# Side-chain variants of a minibinder against a rubrerythrin domain protein

A lone tryptophan stands out at the binding site of the target, a bacterial rubrerythrin diiron-binding domain-containing protein. The surface it belongs to is mostly helical and largely hydrophobic, and an 82-residue minibinder lies across it with two helices.

Target sequence: MIEIINKFIQGGIMTVFSVKEVLEMAVQTEKLGAEFYTNMAARFGGNEEFRKLFEMLAEQEREHENIFHSIMEKMGSSYQMPENWGEAAKYLRAIVESEFFLGDGKVLPNFEHLKTADDVINYAITFEKVTLLFYIELRDIVDDKEAVYNLINEEKGHIVWLSDYRKKLKV

Starting binder sequence: DDNEDRLITAIMQFMYLMKSLGVALLRLIVAYRKLAKLEKAGDPDDKDEIKRTKARIKYLFKEIISLKRQIFSAARQIQALQ

Folding the sequences together gives this model.
């Protein structure tokens, strides 16, 4: 968990400007997600249902990591960046370097302190929704359309299942 | 305990922001590809689509810069809380 965060502070990930680099960043995010949910299973493991839920979420993140590796292997030699991307990358780097430390950005969504398993479940639903958006955007980029289609459908199922699970806990 | 709750929240925010950055970067790549294709074709009927694509690119740059700032802020908060 600390390694990816420290790497980001040192500016490594802030220079991401290619499809391959976006997928590498996604892999590291899935690794962090798996570690996070493993820790939540330990934290809330006094309730067996919460332990099982968070262990399942951790395993889903590990599965996503493996799928991203497979996509990267199939795509690595075939994808071409747009002709004008070199200029976009130079511009983005210059802007980031000049404005990076201004410090007036707002965190979205604005999460309050996590206290309960219900709080973590709400974050998990929000996280699954942005993961779905990531797969939808990936569809326009990767050649393996069937793999991405399966990812999209699986993620829709995770969101529905998790939402229904949350309703049962509130009863 | 309260410090641990803030650490967990910051980590979750960091993960969410990282995914959001991924989405924005993929959208930017697609928008640049679309713009290059439209400008190569040179079809006068694409004038409005070119304008919309350029506006989308400008918006995405602003979004990416904001996300990177927020990610750095979340990462420093995690570092401070560990």
């Amino acid at each position: 968990m600390i390694e990816i965060i420290n790497k980001f502070i040192q500016g490594g990930i802030m220079t991401v400007f290619s499809v391959k680099e976006v997928l590498e960043m996604a892999v590291q995010t899935e690794k962090l997600g798996a570690e996070f949910y493993t820790n939540m299973a330990a934290r809330f493991g006094g309730n067996e249902e919460f332990r099982k839920l968070f262990e399942m979420l951790a395993e889903q993140e590990r599965e996503h990591e493996n799928i991203f590796h497979s996509i990267m292997e199939k795509m690595g030699s075939s994808y071409q960046m747009p002709e004008n991307w070199g200029e976009a990358a130079k511009y983005l780097r210059a802007i980031v370097e000049s404005e990076f430390f201004l410090g007036d950005g707002k965190v979205l969504p604005n999460f309050e302190h996590l206290k309960t398993a219900d709080d973590v479940i709400n974050y998990a639903i929000t996280f699954e929704k942005v993961t779905l958006l990531f797969y939808i955007e990936l569809r326009d980029i990767v050649d393996d359309k069937e793999a991405v289609y399966n990812l999209i459908n699986e993620e829709k199922g995770h969101i529905v299942w998790l939402s229904d699970y949350r309703k049962k806990l509130k009863v | 305990d309260d410090n641990e709750d803030r650490l967990i929240t910051a980590i979750m925010q960091f993960m969410y922001l990282m995914k959001s950055l991924g989405v924005a970067l993929l959208r930017l790549i697609v928008a640049y590809r679309k713009l290059a294709k439209l400008e190569k074709a040179g079809d006068p009927d694409d004038k409005d689509e070119i304008k919309r694509t350029k506006a989308r690119i400008k918006y995405l740059f602003k979004e990416i810069i904001s996300l990177k700032r927020q990610i750095f802020s979340a990462a420093r908060q995690i570092q401070a809380l560990q």

All structures and outcomes here are computed rather than measured, with each effect drawn from a comparison of predicted interfaces. Each variant is made from, and judged against, the current lead, initially the starting binder.

## 1. Y32M/F61I

Binding to the target under Y32M/F61I is predicted to be preserved. On helix 1, Met32 keeps the tyrosine's contacts with target Pro82, Asn84, Trp85 and Ala88 and adds a backbone hydrogen bond to Asn84. On helix 2, Ile61 meets target Ala88, Tyr91 and Leu92, as phenylalanine does. Neither position appears to need an aromatic ring, and the current lead stays.

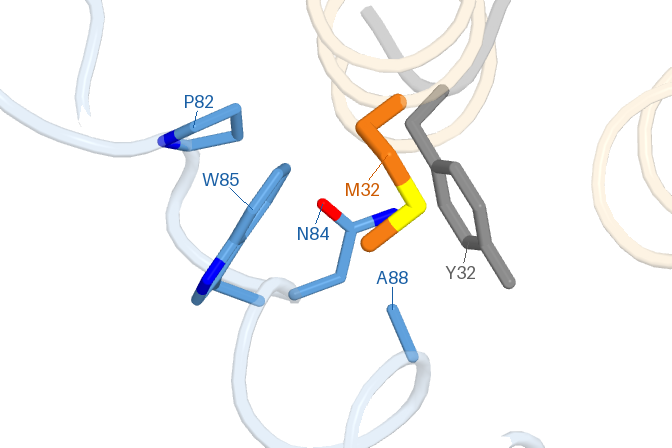
Y32M beside target Pro82, Asn84, Trp85 and Ala88, with the old side chain gray, the new one orange and target residues blue. The close-ups each come from a single predicted structure, whose polar contacts are dashed; the description keeps to bonds found in a majority of the models.

## 2. F14Y/M15W

After F14Y/M15W, the binder is expected to hold the target more loosely than the current lead does. Both positions lie on helix 1. Tyr14 retains target Ile5, Phe8 and Leu32. Trp15 reaches beyond the methionine's partners, target Leu32 and Phe36, to Gly33, Tyr37, Phe127 and the Thr29 backbone. Elsewhere, binder Glu4 loses its salt bridge and Arg33 changes hydrogen-bond partners. A crowded indole or a buried hydroxyl could be responsible, and neither mutation is kept.

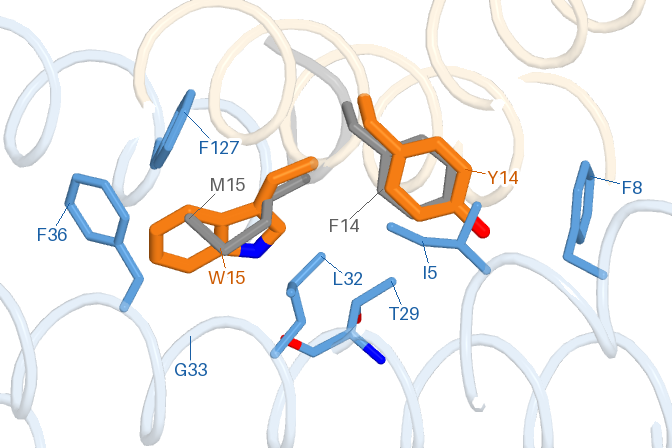
F14Y/M15W among target Ile5, Phe8, Thr29, Leu32, Phe36 and Phe127.

## 3. R69K

For the R69K variant, the modelled interface binds no differently. Arg69 on helix 2 forms a salt bridge with target Glu99, which lysine only grazes. That ion pair seems to contribute little, and the mutation is not adopted.

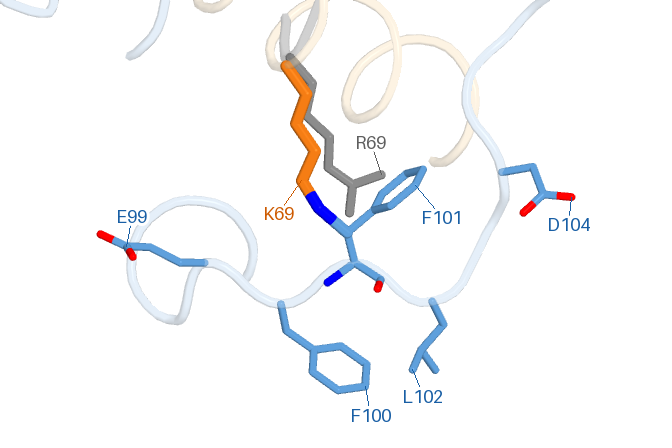
R69K near target Glu99, Phe100 and Leu102.

## 4. I8Y/F72W

If I8Y/F72W is introduced, binding is predicted to improve. Ile8 on helix 1 touches target Phe36, Met40, Arg43 and Leu114, whereas Tyr8 lies against Phe36, Asn39 and Met40. On helix 2, Trp72 trades the phenylalanine's contact with target Ile9 for Phe100. Either larger ring may cover its patch better, although this variant cannot separate them. It becomes the current lead.

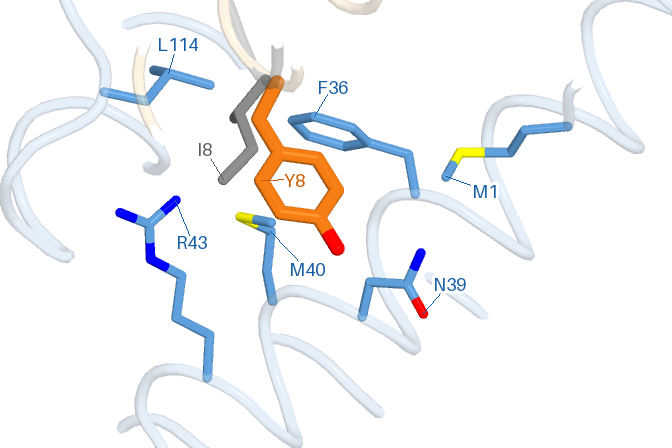
I8Y with target Phe36, Asn39, Met40, Arg43 and Leu114.

## 5. K68V

Per the model, K68V probably leaves recognition of the target intact. Lys68 on helix 2 hydrogen-bonds to the backbone of target Ile13 and Met14 and leans on Ile13 and Val96. Valine keeps only Val96. The lost bonds may barely repay the cost of stripping water from lysine, or a restored salt bridge from binder Arg69 to target Glu99 may compensate. Lys68 stays.

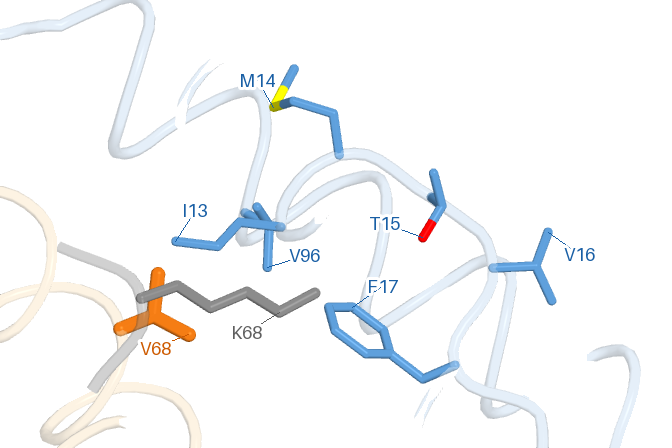
K68V beside target Ile13, Met14 and Val96.

## 6. Y16V/K19I

Computed binding under Y16V/K19I is essentially unchanged. On helix 1, Val16 keeps target Thr126 and gains Phe127 but gives up Pro109, Phe111 and Val130. Ile19 loses the lysine's salt bridge to target Glu30 and its contact with Thr131, while adding Ala26 and Thr29 alongside Phe127, Val130 and Phe134. The mutations may each be neutral or may cancel, and neither is carried forward.

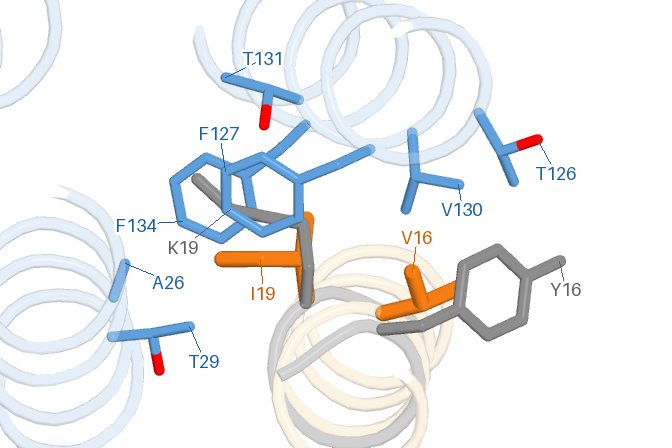
Y16V/K19I among target Ala26, Thr29, Thr126, Phe127, Val130 and Phe134.

## 7. Y8W

After Y8W, the binder is predicted to hold on about as tightly as the current lead. Tryptophan covers target Phe36, Asn39 and Met40, as tyrosine does, and also reaches Met1. The patch apparently accepts either ring without rewarding extra bulk, and Tyr8 remains.

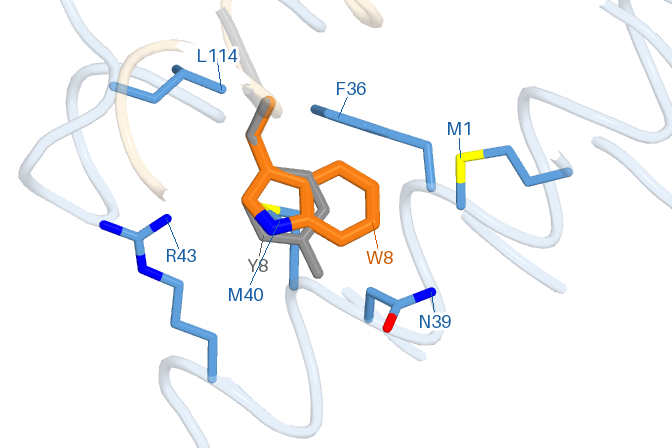
Y8W against target Met1, Phe36, Asn39 and Met40.

## 8. M15L/F61L

For M15L/F61L, the computed interface binds about equally well. Leu15 preserves the methionine's contacts with target Leu32, Phe36 and Tyr123 and adds Gly33. Leu61 keeps target Tyr91 and Leu92 but loses Ala88. A medium-sized hydrophobic side chain seems sufficient at both positions, and the current lead stands.

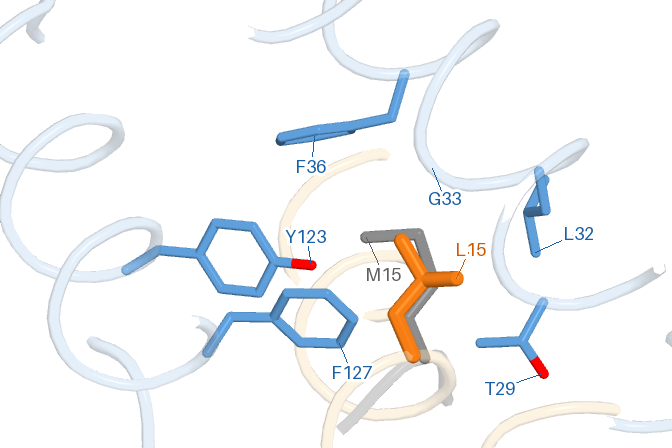
M15L with target Leu32, Gly33, Phe36 and Tyr123.

## 9. R33V

If R33V is introduced, binding is expected to weaken. Arg33 on helix 1 rests against target Pro82 and hydrogen-bonds to Tyr79 and the Asp140 backbone, while valine retains only Pro82. A short apolar side chain probably cannot span this polar region. The same hydrogen bonds vanish without penalty under Y32M/F61I, however, so arginine's length or charge may matter more than any particular partner. Arg33 is retained.

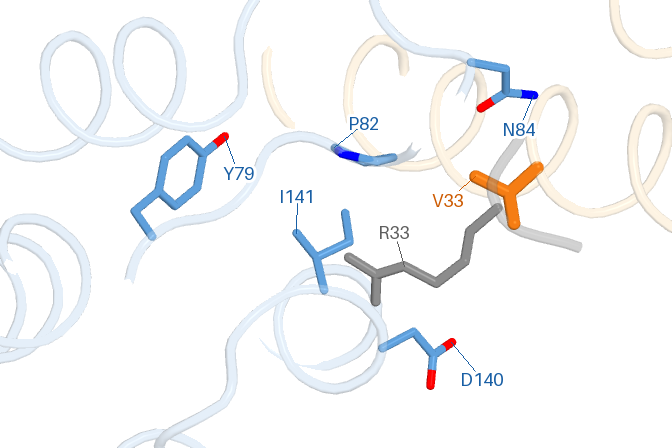
R33V near target Tyr79, Pro82 and Asp140.

## 10. Y32T

According to the model, Y32T probably impairs recognition of the target. Threonine touches only target Trp85, abandoning Pro82, Asn84 and Ala88. Because methionine covers the whole patch and is tolerated, the likely fault is lost reach rather than lost aromaticity. Tyr32 stays.

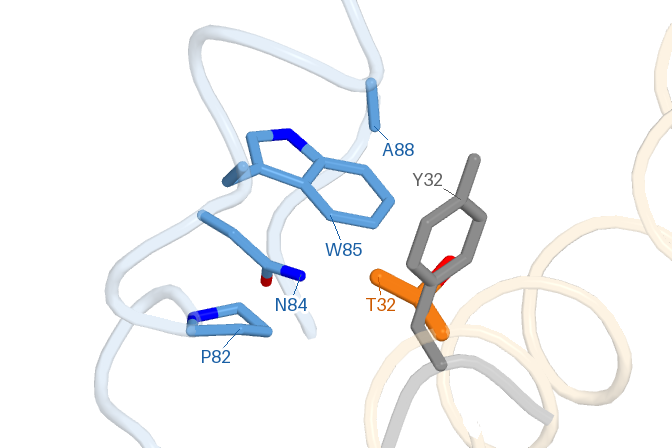
Y32T beside target Pro82, Asn84, Trp85 and Ala88.

## 11. L21F/R76K

Predicted binding under L21F/R76K is maintained. Phe21 on helix 1 adds target Val16 to the leucine's partners, Ile13 and Met25, with no evident benefit. Position 76 on helix 2 makes no lasting target contact as either arginine or lysine. Neither mutation is kept.

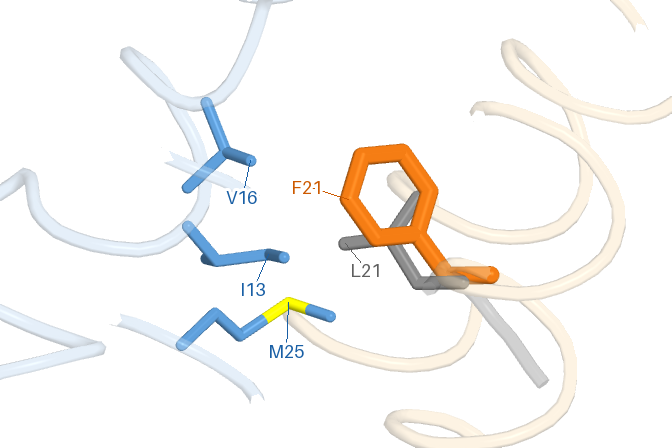
L21F with target Ile13, Val16 and Met25.

## 12. K19M

After K19M, the binder is predicted to grip the target more tightly than the current lead does. Methionine gives up target Thr131 and the Glu30 salt bridge, keeps Phe127, Val130 and Phe134, and gains Ala26 and Thr29. This mostly apolar pocket plausibly prefers a neutral chain to a buried charge. Isoleucine reaches the same residues in Y16V/K19I without a gain, so either Y16V offsets the benefit or the flexible methionine fits better. K19M joins I8Y/F72W in the current lead.

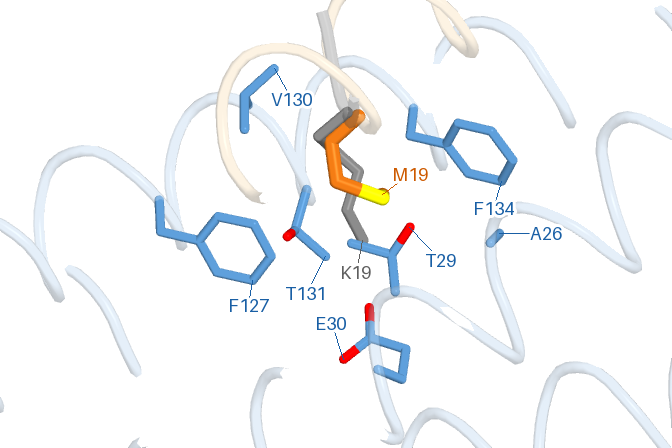
K19M among target Ala26, Thr29, Glu30, Phe127, Val130 and Phe134.

## 13. W72F

For the W72F variant, the modelled interface binds much as before. Trp72 in the current lead contacts target Ile9, Ile13 and Phe100, and phenylalanine keeps only Ile13. This neutral reversion suggests that I8Y supplies most of the gain from I8Y/F72W. Trp72 nevertheless remains.

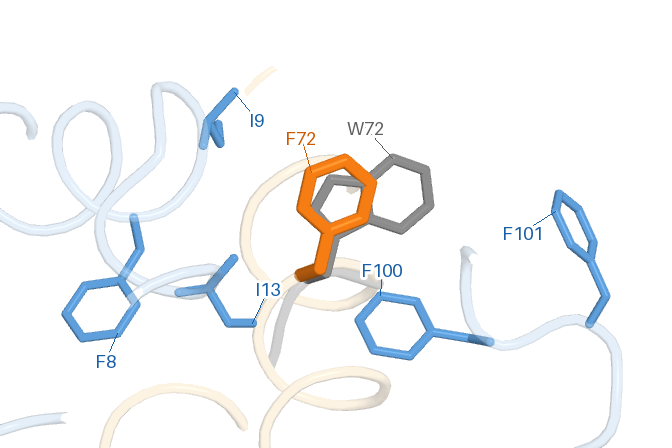
W72F beside target Ile9, Ile13 and Phe100.

## 14. E4Q/L67F

If E4Q/L67F is introduced, binding is expected to stay about the same. Position 4 on helix 1 only brushes target Arg43, whether charged or neutral. Position 67 on helix 2 has no stable target partner before or after. The current lead is unchanged.

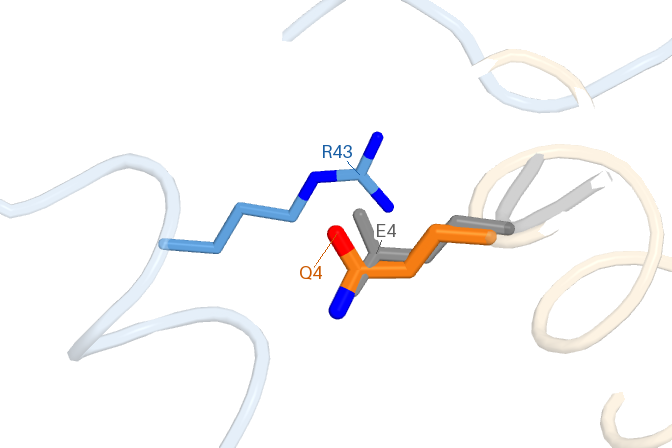
E4Q near target Arg43.

## 15. Q70F

In the model, Q70F probably has little effect on recognition. Gln70 on helix 2 scarcely reaches target Leu108, whereas phenylalanine settles against it. This added contact with a loop seems too peripheral to matter, and it is not carried forward.

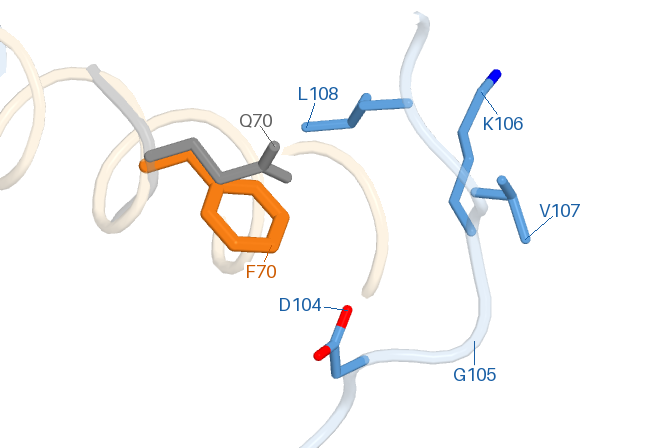
Q70F alongside target Lys106, Val107 and Leu108.

## 16. R6Q

Binding under R6Q is predicted to hold steady. Arg6 on helix 1 lies against target His113, a loop residue that glutamine hardly meets. The contact appears dispensable, and the current lead stays.

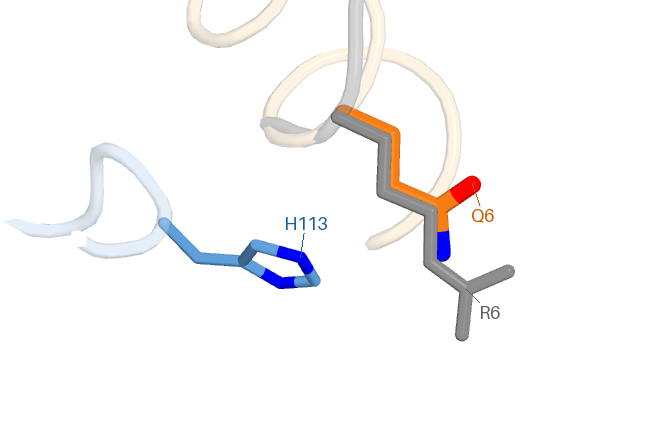
R6Q beside target His113.

## 17. R6S

After R6S, the binder is expected to hold the target about as firmly as the current lead. Serine also leaves the arginine's contact with target His113 marginal, suggesting that neither length nor charge is needed here. Arg6 remains.

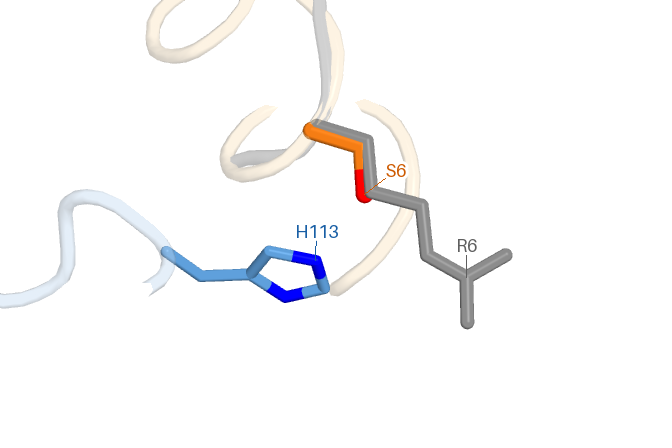
R6S beside target His113.

## The resulting design and the target's preferences

The best design overall is I8Y/K19M/F72W. It is predicted to bind far better than the starting binder, and its interface is modelled with confidence.

Final binder sequence: DDNEDRLYTAIMQFMYLMMSLGVALLRLIVAYRKLAKLEKAGDPDDKDEIKRTKARIKYLFKEIISLKRQIWSAARQIQALQ

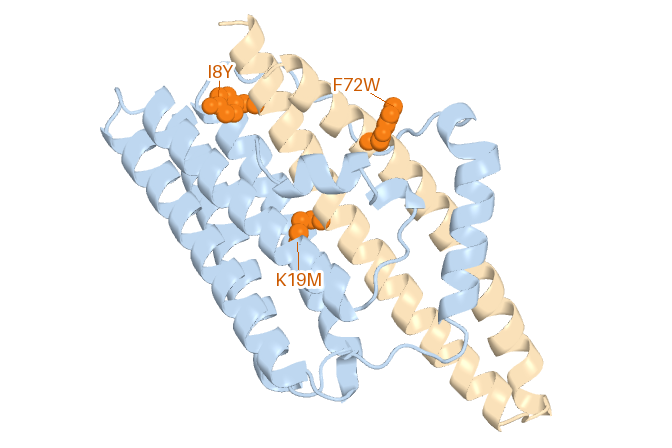
The whole final complex, with the target pale blue, the binder pale orange and the I8Y/K19M/F72W side chains as orange spheres.

The predictions favor an interface carried chiefly by helix 1. Binder position 8 appears to suit an aromatic ring, tyrosine or tryptophan, over target Phe36, Asn39 and Met40. Position 19 does best with methionine in the pocket lined by target Phe127, Val130 and Phe134. Position 32 needs the reach of tyrosine or methionine to cover the patch around target Trp85, and position 33 favors arginine, which can reach polar groups beyond target Pro82.

Medium-sized hydrophobic residues suffice at binder positions 15 and 61, while the substitutions tried at 4, 6, 21, 67 to 70, 72 and 76 appear to matter little. The predictions argue against short side chains at 32 and 33, lysine in the apolar pocket at 19, and the combined enlargement F14Y/M15W.